# Minibinder design against an Azospirillum DUF1311 domain-containing protein

Target sequence: MTTRTRTVRWMAGTALLSVTLCATVGTGQAADGPGLAQRVLAQPAEPRPKDCDANMLSLKICAAAEFRQADKALNTAYQAARKEMPDDKARALLLDAQRAWLKYRDAMCEWEGDGLYRDGSMSGLVILNCLTRVTTEQAKALDNAIKP

Starting binder: DDDDDDDDIRRFARAFARVRYGPEDDDADATEEERRLRRMARRAMRTQPPSILAFFEREAEKLQ

The two are predicted to dock like this:
């Protein structure tokens, strides 16, 4: 694993060290350390509570689980889009777009949570819900772009 | 810590209750922090999923 790709896993192949970064969106690597979404995905999954809205902890556990599902959907959509690219140049353009999008997602959701809900118990919940929403939208956009 | 989290929840729930159950008129007497929390509550009501809103609606009802 080279430093330029760092420590990622691995729903997709490594060629992808860049794709590995995208394919490991759940563990995506930034030159300056792990980004917001990667820090969330690095935490161990907690057992799902019976009532997601019973308390703040349950809200956070369920919100994180929803984001993990969105992350899986994104990685599936990215790999499908990559497979449909006609040549290496198209794959490189897709990878570059996805890398830029990962940075955008982290910045926007940090702003939506920590910026708009600063220092509050809501900030973490807002971040998780933002991550889920934006990631789900991107997965759908990738799927739609490659529809026949 | 845990105590800080409980205070944050109560403060936000108070703002949530004010927006949900209070008069429509804005309070000229509200502090800047109260106005900020009410803006946050209004935003959450527009943007956040039902589970978060249900939790804060219950917390807000306890304050009535």
């Amino acid at each position: 694993m080279t430093t330029r790709t760092r420590t990622v896993r691995w729903m997709a192949g490594t060629a992808l060290l860049s794709v590995t970064l995208c394919a490991t969106v759940g563990t995506g690597q930034a030159a300056d350390g792990p980004g917001l979404a990667q820090r969330v995905l690095a935490q161990p999954a907690e057992p799902r509570p019976k009532d997601c809205d019973a308390n703040m902890l349950s809200l956070k556990i369920c919100a994180a689980a929803e984001f993990r599902q969105a992350d899986k959907a994104l990685n599936t959509a990215y790999q499908a889009a990559r497979k449909e690219m006609p040549d290496d140049k198209a794959r490189a353009l897709l990878l570059d777009a996805q890398r830029a999008w990962l940075k955008y997602r982290d910045a926007m959701c940090e702003w939506e949570g920590d910026g708009l809900y600063r220092d509050g118990s809501m900030s973490g919940l807002v971040i998780l819900n933002c991550l889920t929403r934006v990631t789900t939208e991107q997965a759908k956009a990738l799927d739609n772009a490659i529809k026949p | 810590d845990d105590d800080d989290d409980d205070d944050d929840i109560r403060r936000f729930a108070r703002a949530f209750a004010r927006v949900r159950y209070g008069p429509e008129d804005d309070d000229a007497d509200a502090t800047e922090e109260e106005r900020r929390l009410r803006r946050m509550a209004r935003r959450a009501m527009r943007t956040q999923p039902p589970s978060i809103l249900a939790f804060f609606e219950r917390e807000a009802e306890k304050l009535q």

All structures and outcomes here were computed, and none was confirmed by experiment.

## Helix 3 and the preceding loop

Round 1 combined the binder replacements p.Gln48Leu, p.Ala54Val and p.Phe56His. Gln48 had grazed target Met122, Val126 and Asn129, Ala54 had grazed target Asp53, and Phe56 had rested against target Met122. Predicted affinity fell, so the starting design remained the parent. The variant could not be placed reliably, but polar histidine may have suited the methionine poorly.

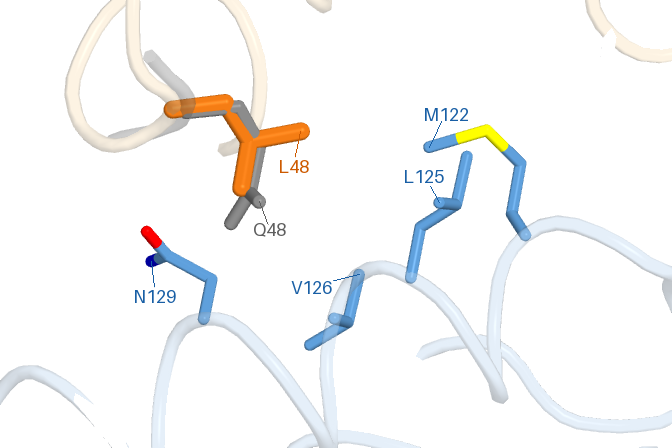
Replacement p.Gln48Leu, with the old side chain gray, the new one orange, and target Met122, Leu125, Val126 and Asn129 blue. These views use one predicted model apiece and draw its polar contacts as dashes; the discussion ignores those that don't recur across predictions.

Round 2 made p.Ala54Arg alone, where alanine had scarcely reached target Asp53. Predicted affinity rose, and the variant became the parent. Arg54 formed a salt bridge with that aspartate, and binder Arg58, already paired with it, settled against it. A long, positive side chain probably suited this acidic spot.

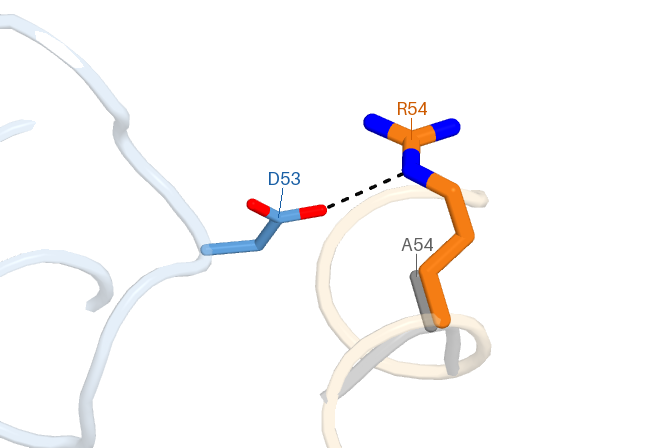
Replacement p.Ala54Arg beside target Asp53.

Round 3 introduced p.Arg54Gln, p.Phe55Ile and p.Phe56Tyr. Arg54 had paired with target Asp53, Phe55 had covered target Asp53, Ala54, Asn55 and Leu59, and Phe56 had touched target Met122. Predicted affinity fell sharply. No dependable pose emerged, though losing a charge and reshaping the aromatic contacts could both have mattered.

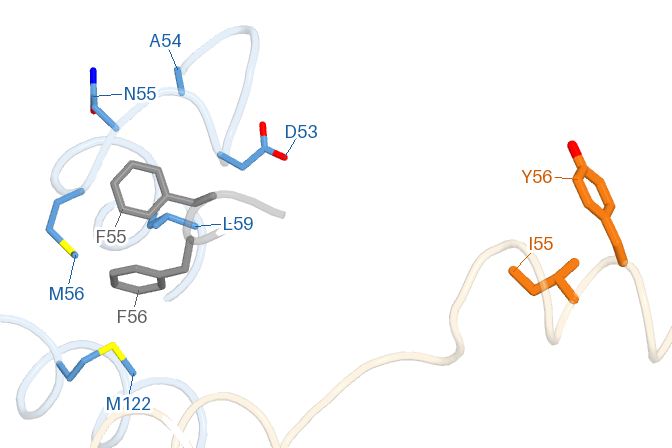
Replacements p.Phe55Ile and p.Phe56Tyr, overlaid on the parent's pose, with target Asp53, Leu59 and Met122.

In round 4, p.Met40Val, p.Arg54Gly and p.Phe55Met altered residues that had touched target Tyr117, Asp53 and the patch around Leu59, respectively. The result was a large fall in predicted affinity. The binder's placement was uncertain; glycine cannot form the salt bridge and may also have loosened helix 3.

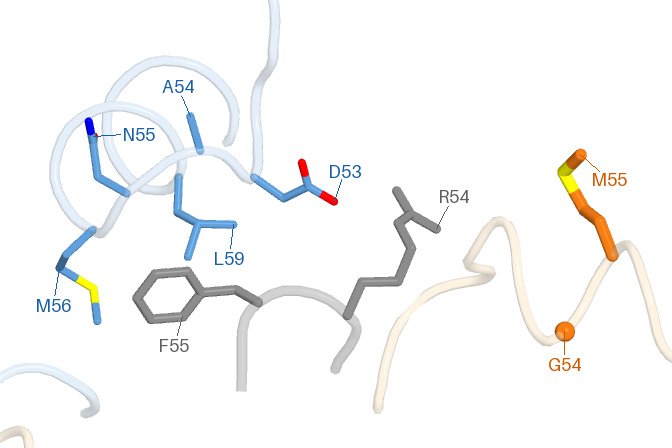
Replacements p.Phe55Met and p.Arg54Gly, overlaid on the parent's pose, with target Asp53, Asn55 and Leu59.

## Helices 1 and 2 around target Tyr117

Round 5 brought p.Asp5Ala, p.Phe12Ser and p.Ala44Lys. Asp5 had brushed target Ser121, Phe12 had leaned on target Met122, and the Ala44 backbone had hydrogen-bonded to target Tyr117. Predicted affinity fell. Without a trustworthy pose, lost aromatic packing and crowding by lysine remained only possible explanations.

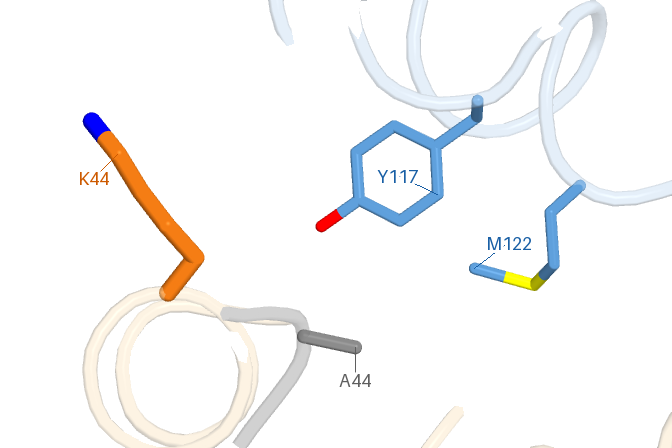
Replacement p.Ala44Lys, overlaid on the parent's pose, with target Tyr117 and Met122.

Round 6 tested p.Met40Glu, at a methionine that had lain against target Tyr117. Predicted affinity rose, and the replacement was carried forward. Glu40 touched target Leu116 and Tyr117 and hydrogen-bonded to the target Arg118 backbone, while binder Phe12 and Arg36 gained packing against Tyr117 and Arg118, respectively. The hydrogen bond plausibly outweighed repulsion from nearby target Asp119.

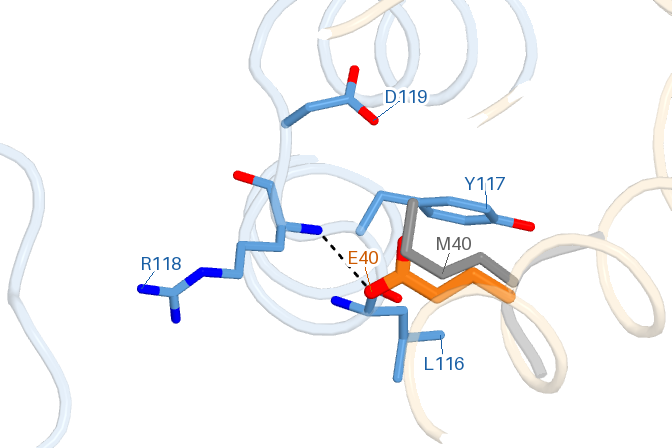
Replacement p.Met40Glu with target Leu116, Tyr117, Arg118 and Asp119.

Round 7 joined p.Asp8Glu, p.Phe12Val and p.Phe56Ile. Asp8 had touched target Asp119; both phenylalanines had met target Met122, with Phe12 also on target Tyr117 and Phe56 on target Met56. Predicted affinity fell steeply. Glu8 added hydrogen bonds to target Ser121, but Val12 reached only target Asp119, and Ile56 held no lasting contact. Stripping both rings from the target's Met122 was the likely cost.

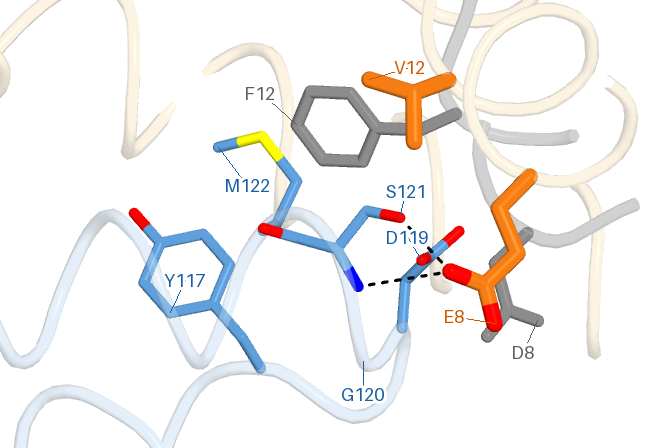
Replacements p.Asp8Glu and p.Phe12Val with target Tyr117, Asp119, Ser121 and Met122.

Round 8 applied p.Glu40Ala to the glutamate that had engaged target Leu116, Tyr117 and Arg118. A fall in predicted affinity followed. Alanine kept only the Tyr117 contact, and binder Asp8 stopped packing against target Asp119, suggesting that glutamate's reach and hydrogen bond mattered.

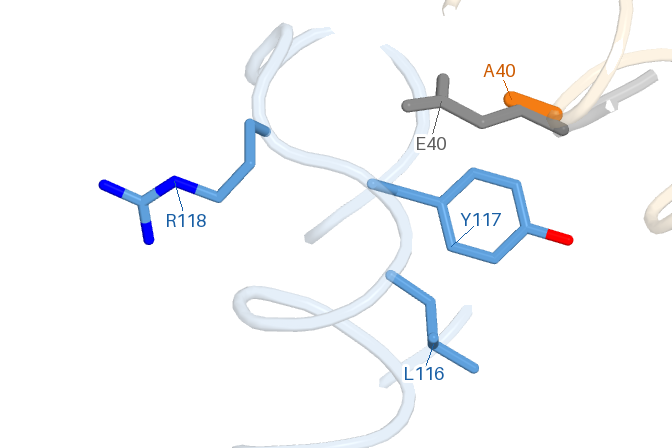
Replacement p.Glu40Ala with target Leu116, Tyr117 and Arg118.

Round 9 tried p.Glu40Phe against the same target residues. Here predicted affinity fell a long way. The ring touched target Leu116 and Tyr117 but made no hydrogen bond, and binder Asp8 and Phe12 lost packing against target Asp119 and Tyr117, respectively. Bulk apparently could not substitute for the polar contact.

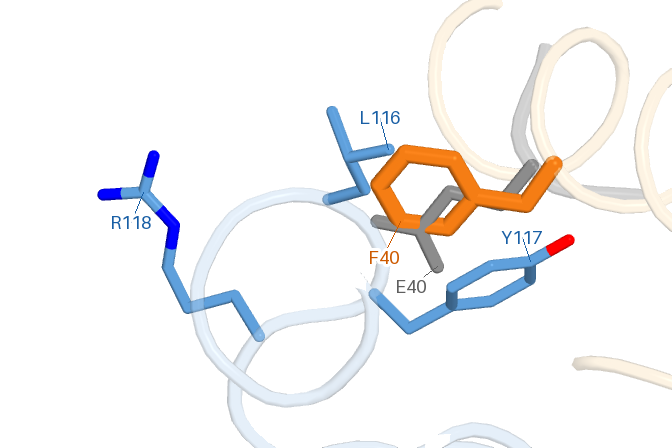
Replacement p.Glu40Phe with target Leu116, Tyr117 and Arg118.

## Helices 1 and 3 around target Met122 and Leu59

Round 10 made p.Ile52Val, where isoleucine had contacted target Met122 and Leu125. Predicted affinity rose, giving a new parent. Valine retained only the Leu125 contact, so the contacts did not explain the gain.

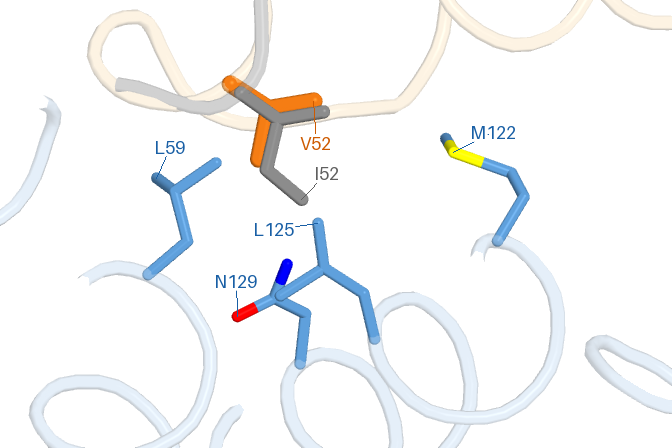
Replacement p.Ile52Val with target Leu59, Met122, Leu125 and Asn129.

Round 11 combined p.Asp8Glu, p.Ala30Leu and p.Met45Arg. Only Asp8 had touched the target consistently, at Asp119. Predicted affinity fell. Glu8 hydrogen-bonded to the backbone of target Gly120 and Ser121 but stayed near the negative Asp119, and binder Arg58 lost packing against target Asp53. Leu30 and Arg45 made no stable contacts, and the cause remained unclear.

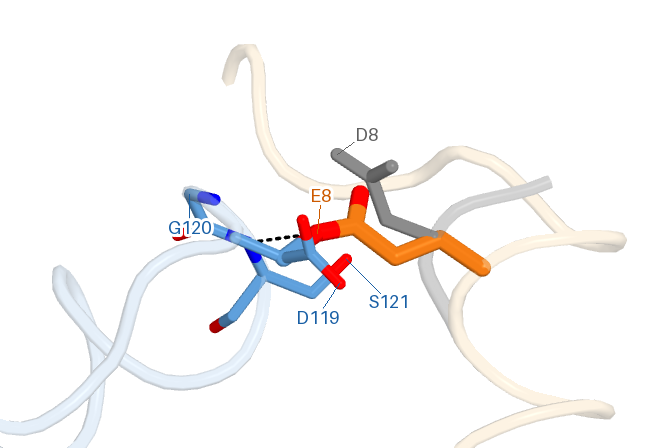
Replacement p.Asp8Glu with target Asp119, Gly120 and Ser121.

Round 12 introduced p.Asp5Glu, p.Asp8Phe and p.Ser51Asn. Asp5 had skimmed target Ser121, Asp8 had sat against target Asp119, and Ser51 had lightly touched target Asp53 and Leu59. Predicted affinity rose, and all three entered the parent. Glu5 reached target Met56 and hydrogen-bonded to Ser121, Phe8 covered target Asp119 and Met122, and Asn51 met target Leu59 and hydrogen-bonded to the Cys52 backbone. These contacts and the relief of charge repulsion probably outweighed binder Phe12 leaving target Tyr117 and binder Phe56 leaving target Met56, though no single replacement could be credited.

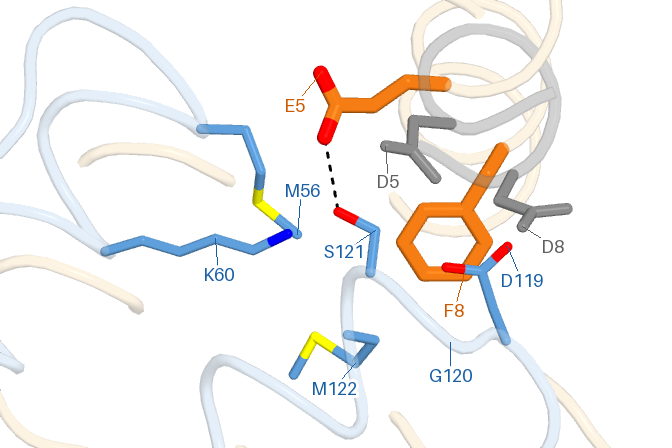
Replacements p.Asp8Phe and p.Asp5Glu with target Met56, Asp119, Ser121 and Met122.

Round 13 comprised p.Phe8Met, p.Arg36Trp and p.Arg58Asn. Phe8 had contacted target Asp119 and Met122, Arg36 had adjoined target Arg118, and Arg58 had held target Asp53 by a salt bridge and a backbone hydrogen bond. Predicted affinity fell heavily. Trp36 still touched Arg118, but Met8 missed Met122, Asn58 disengaged, and binder Asn51 shifted from target Cys52 and Leu59 to Asp53. Losing the Arg58 anchor and the Phe8 ring may both have contributed.

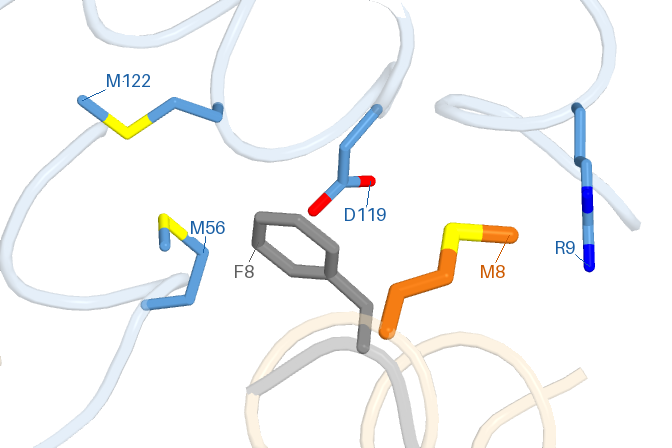
Replacement p.Phe8Met with target Met56, Asp119 and Met122.

In round 14, p.Arg36Asp, p.Asn51Tyr and p.Phe55Leu came together. Arg36 had faced target Arg118, Asn51 had engaged target Cys52 and Leu59, and Phe55 had covered target Ala54, Asn55 and Leu59. Predicted affinity fell. Asp36 gained a salt bridge with Arg118, but Tyr51 lacked the Cys52 hydrogen bond and Leu55 missed target Ala54. Those losses perhaps outweighed the improved charge pairing.

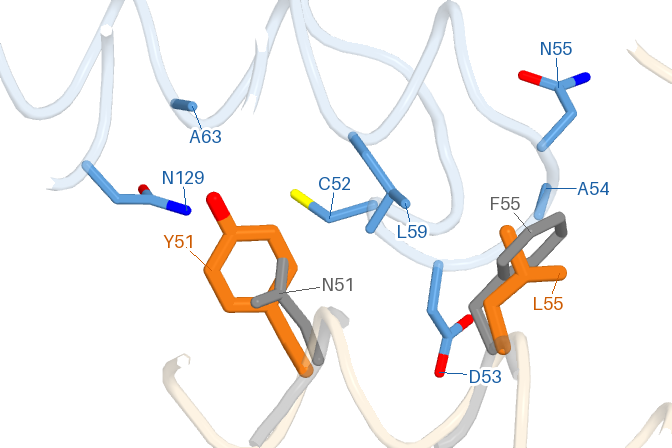
Replacements p.Phe55Leu and p.Asn51Tyr with target Cys52, Ala54, Asn55 and Leu59.

Round 15 made p.Phe8Asp, p.Glu24Pro and p.Asn51Arg. Phe8 had lain on target Asp119 and Met122, and Asn51 on target Cys52 and Leu59; Glu24, in a loop, had no regular target partner. This brought a fall in predicted affinity. Asp8 lost Met122 and put a like charge back beside Asp119. Arg51 paired with target Glu66 but approached the positive target Arg48 and gave up the backbone hydrogen bond. Either site could have accounted for the loss.

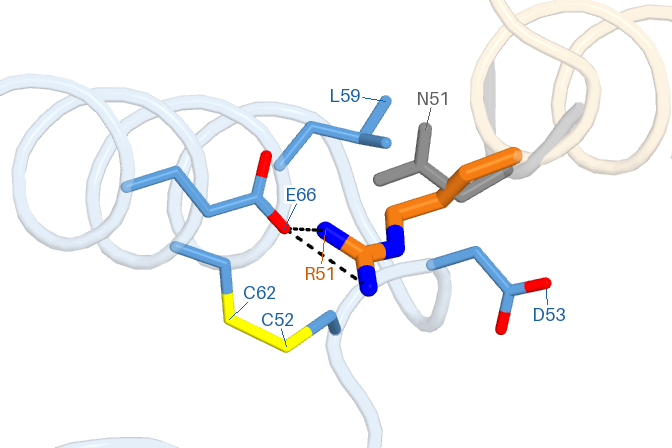
Replacement p.Asn51Arg with target Cys52, Asp53, Leu59 and Glu66.

## Helix 2 at the target backbone

Round 16 tested p.Glu40Gln, where glutamate had touched target Tyr117 and hydrogen-bonded to the Arg118 backbone. Predicted affinity fell. Glutamine kept the tyrosine contact but bonded to the target Leu116 backbone instead, and binder Ala44 lost its hydrogen bond to target Tyr117. Methionine, alanine and phenylalanine had also lacked the Arg118 bond, suggesting that it set glutamate apart.

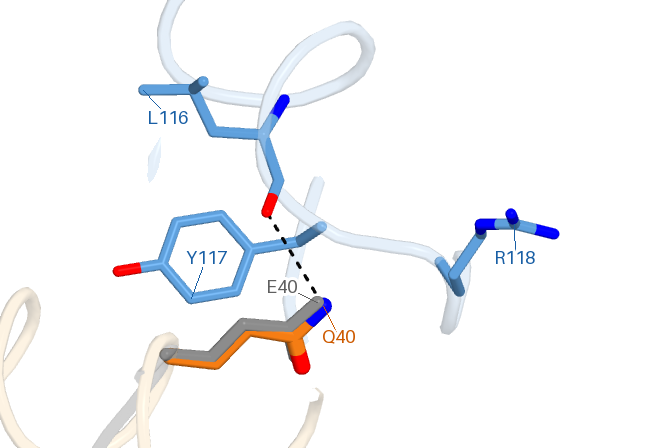
Replacement p.Glu40Gln, with the parent overlaid on the new pose, beside target Leu116, Tyr117 and Arg118.

## The whole interface

The best design came from round 12 and carried p.Asp5Glu, p.Asp8Phe, p.Met40Glu, p.Ser51Asn, p.Ile52Val and p.Ala54Arg. Its interface was modelled with confidence, and its predicted affinity stood far above that of the starting binder.

Final binder: DDDDEDDFIRRFARAFARVRYGPEDDDADATEEERRLRREARRAMRTQPPNVLRFFEREAEKLQ

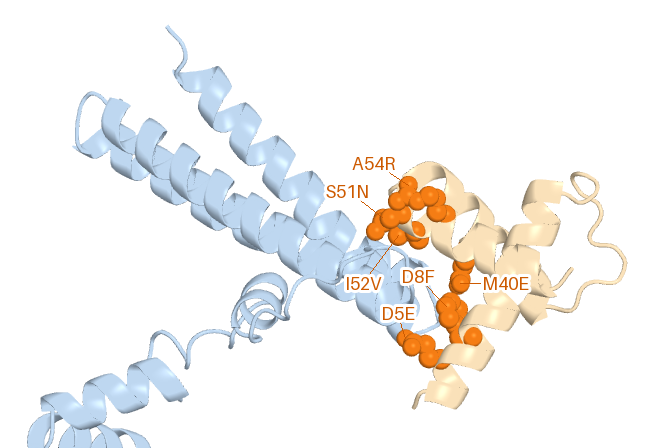
The final complex, with the target pale blue, the binder pale orange and side chains that differ from the start as orange spheres.

The predictions favored arginines at binder positions 54 and 58 to pair with target Asp53, glutamate at 40 to bond to the target Arg118 backbone, and valine over isoleucine at 52, beside target Leu125. Binder Arg43 and Ala44 supplied further hydrogen bonds to target Leu116 and Tyr117.

On the weaker evidence of combined replacements, they also favored phenylalanines at binder positions 8, 12 and 56 around target Met122, another at 55 over target Leu59, glutamate at 5 for target Ser121, and asparagine at 51 for the target Cys52 backbone. They disfavored trading away those rings or arginines, placing an acid at position 8 beside target Asp119, and giving up hydrogen bonds to the target backbone, even in variants that gained a salt bridge.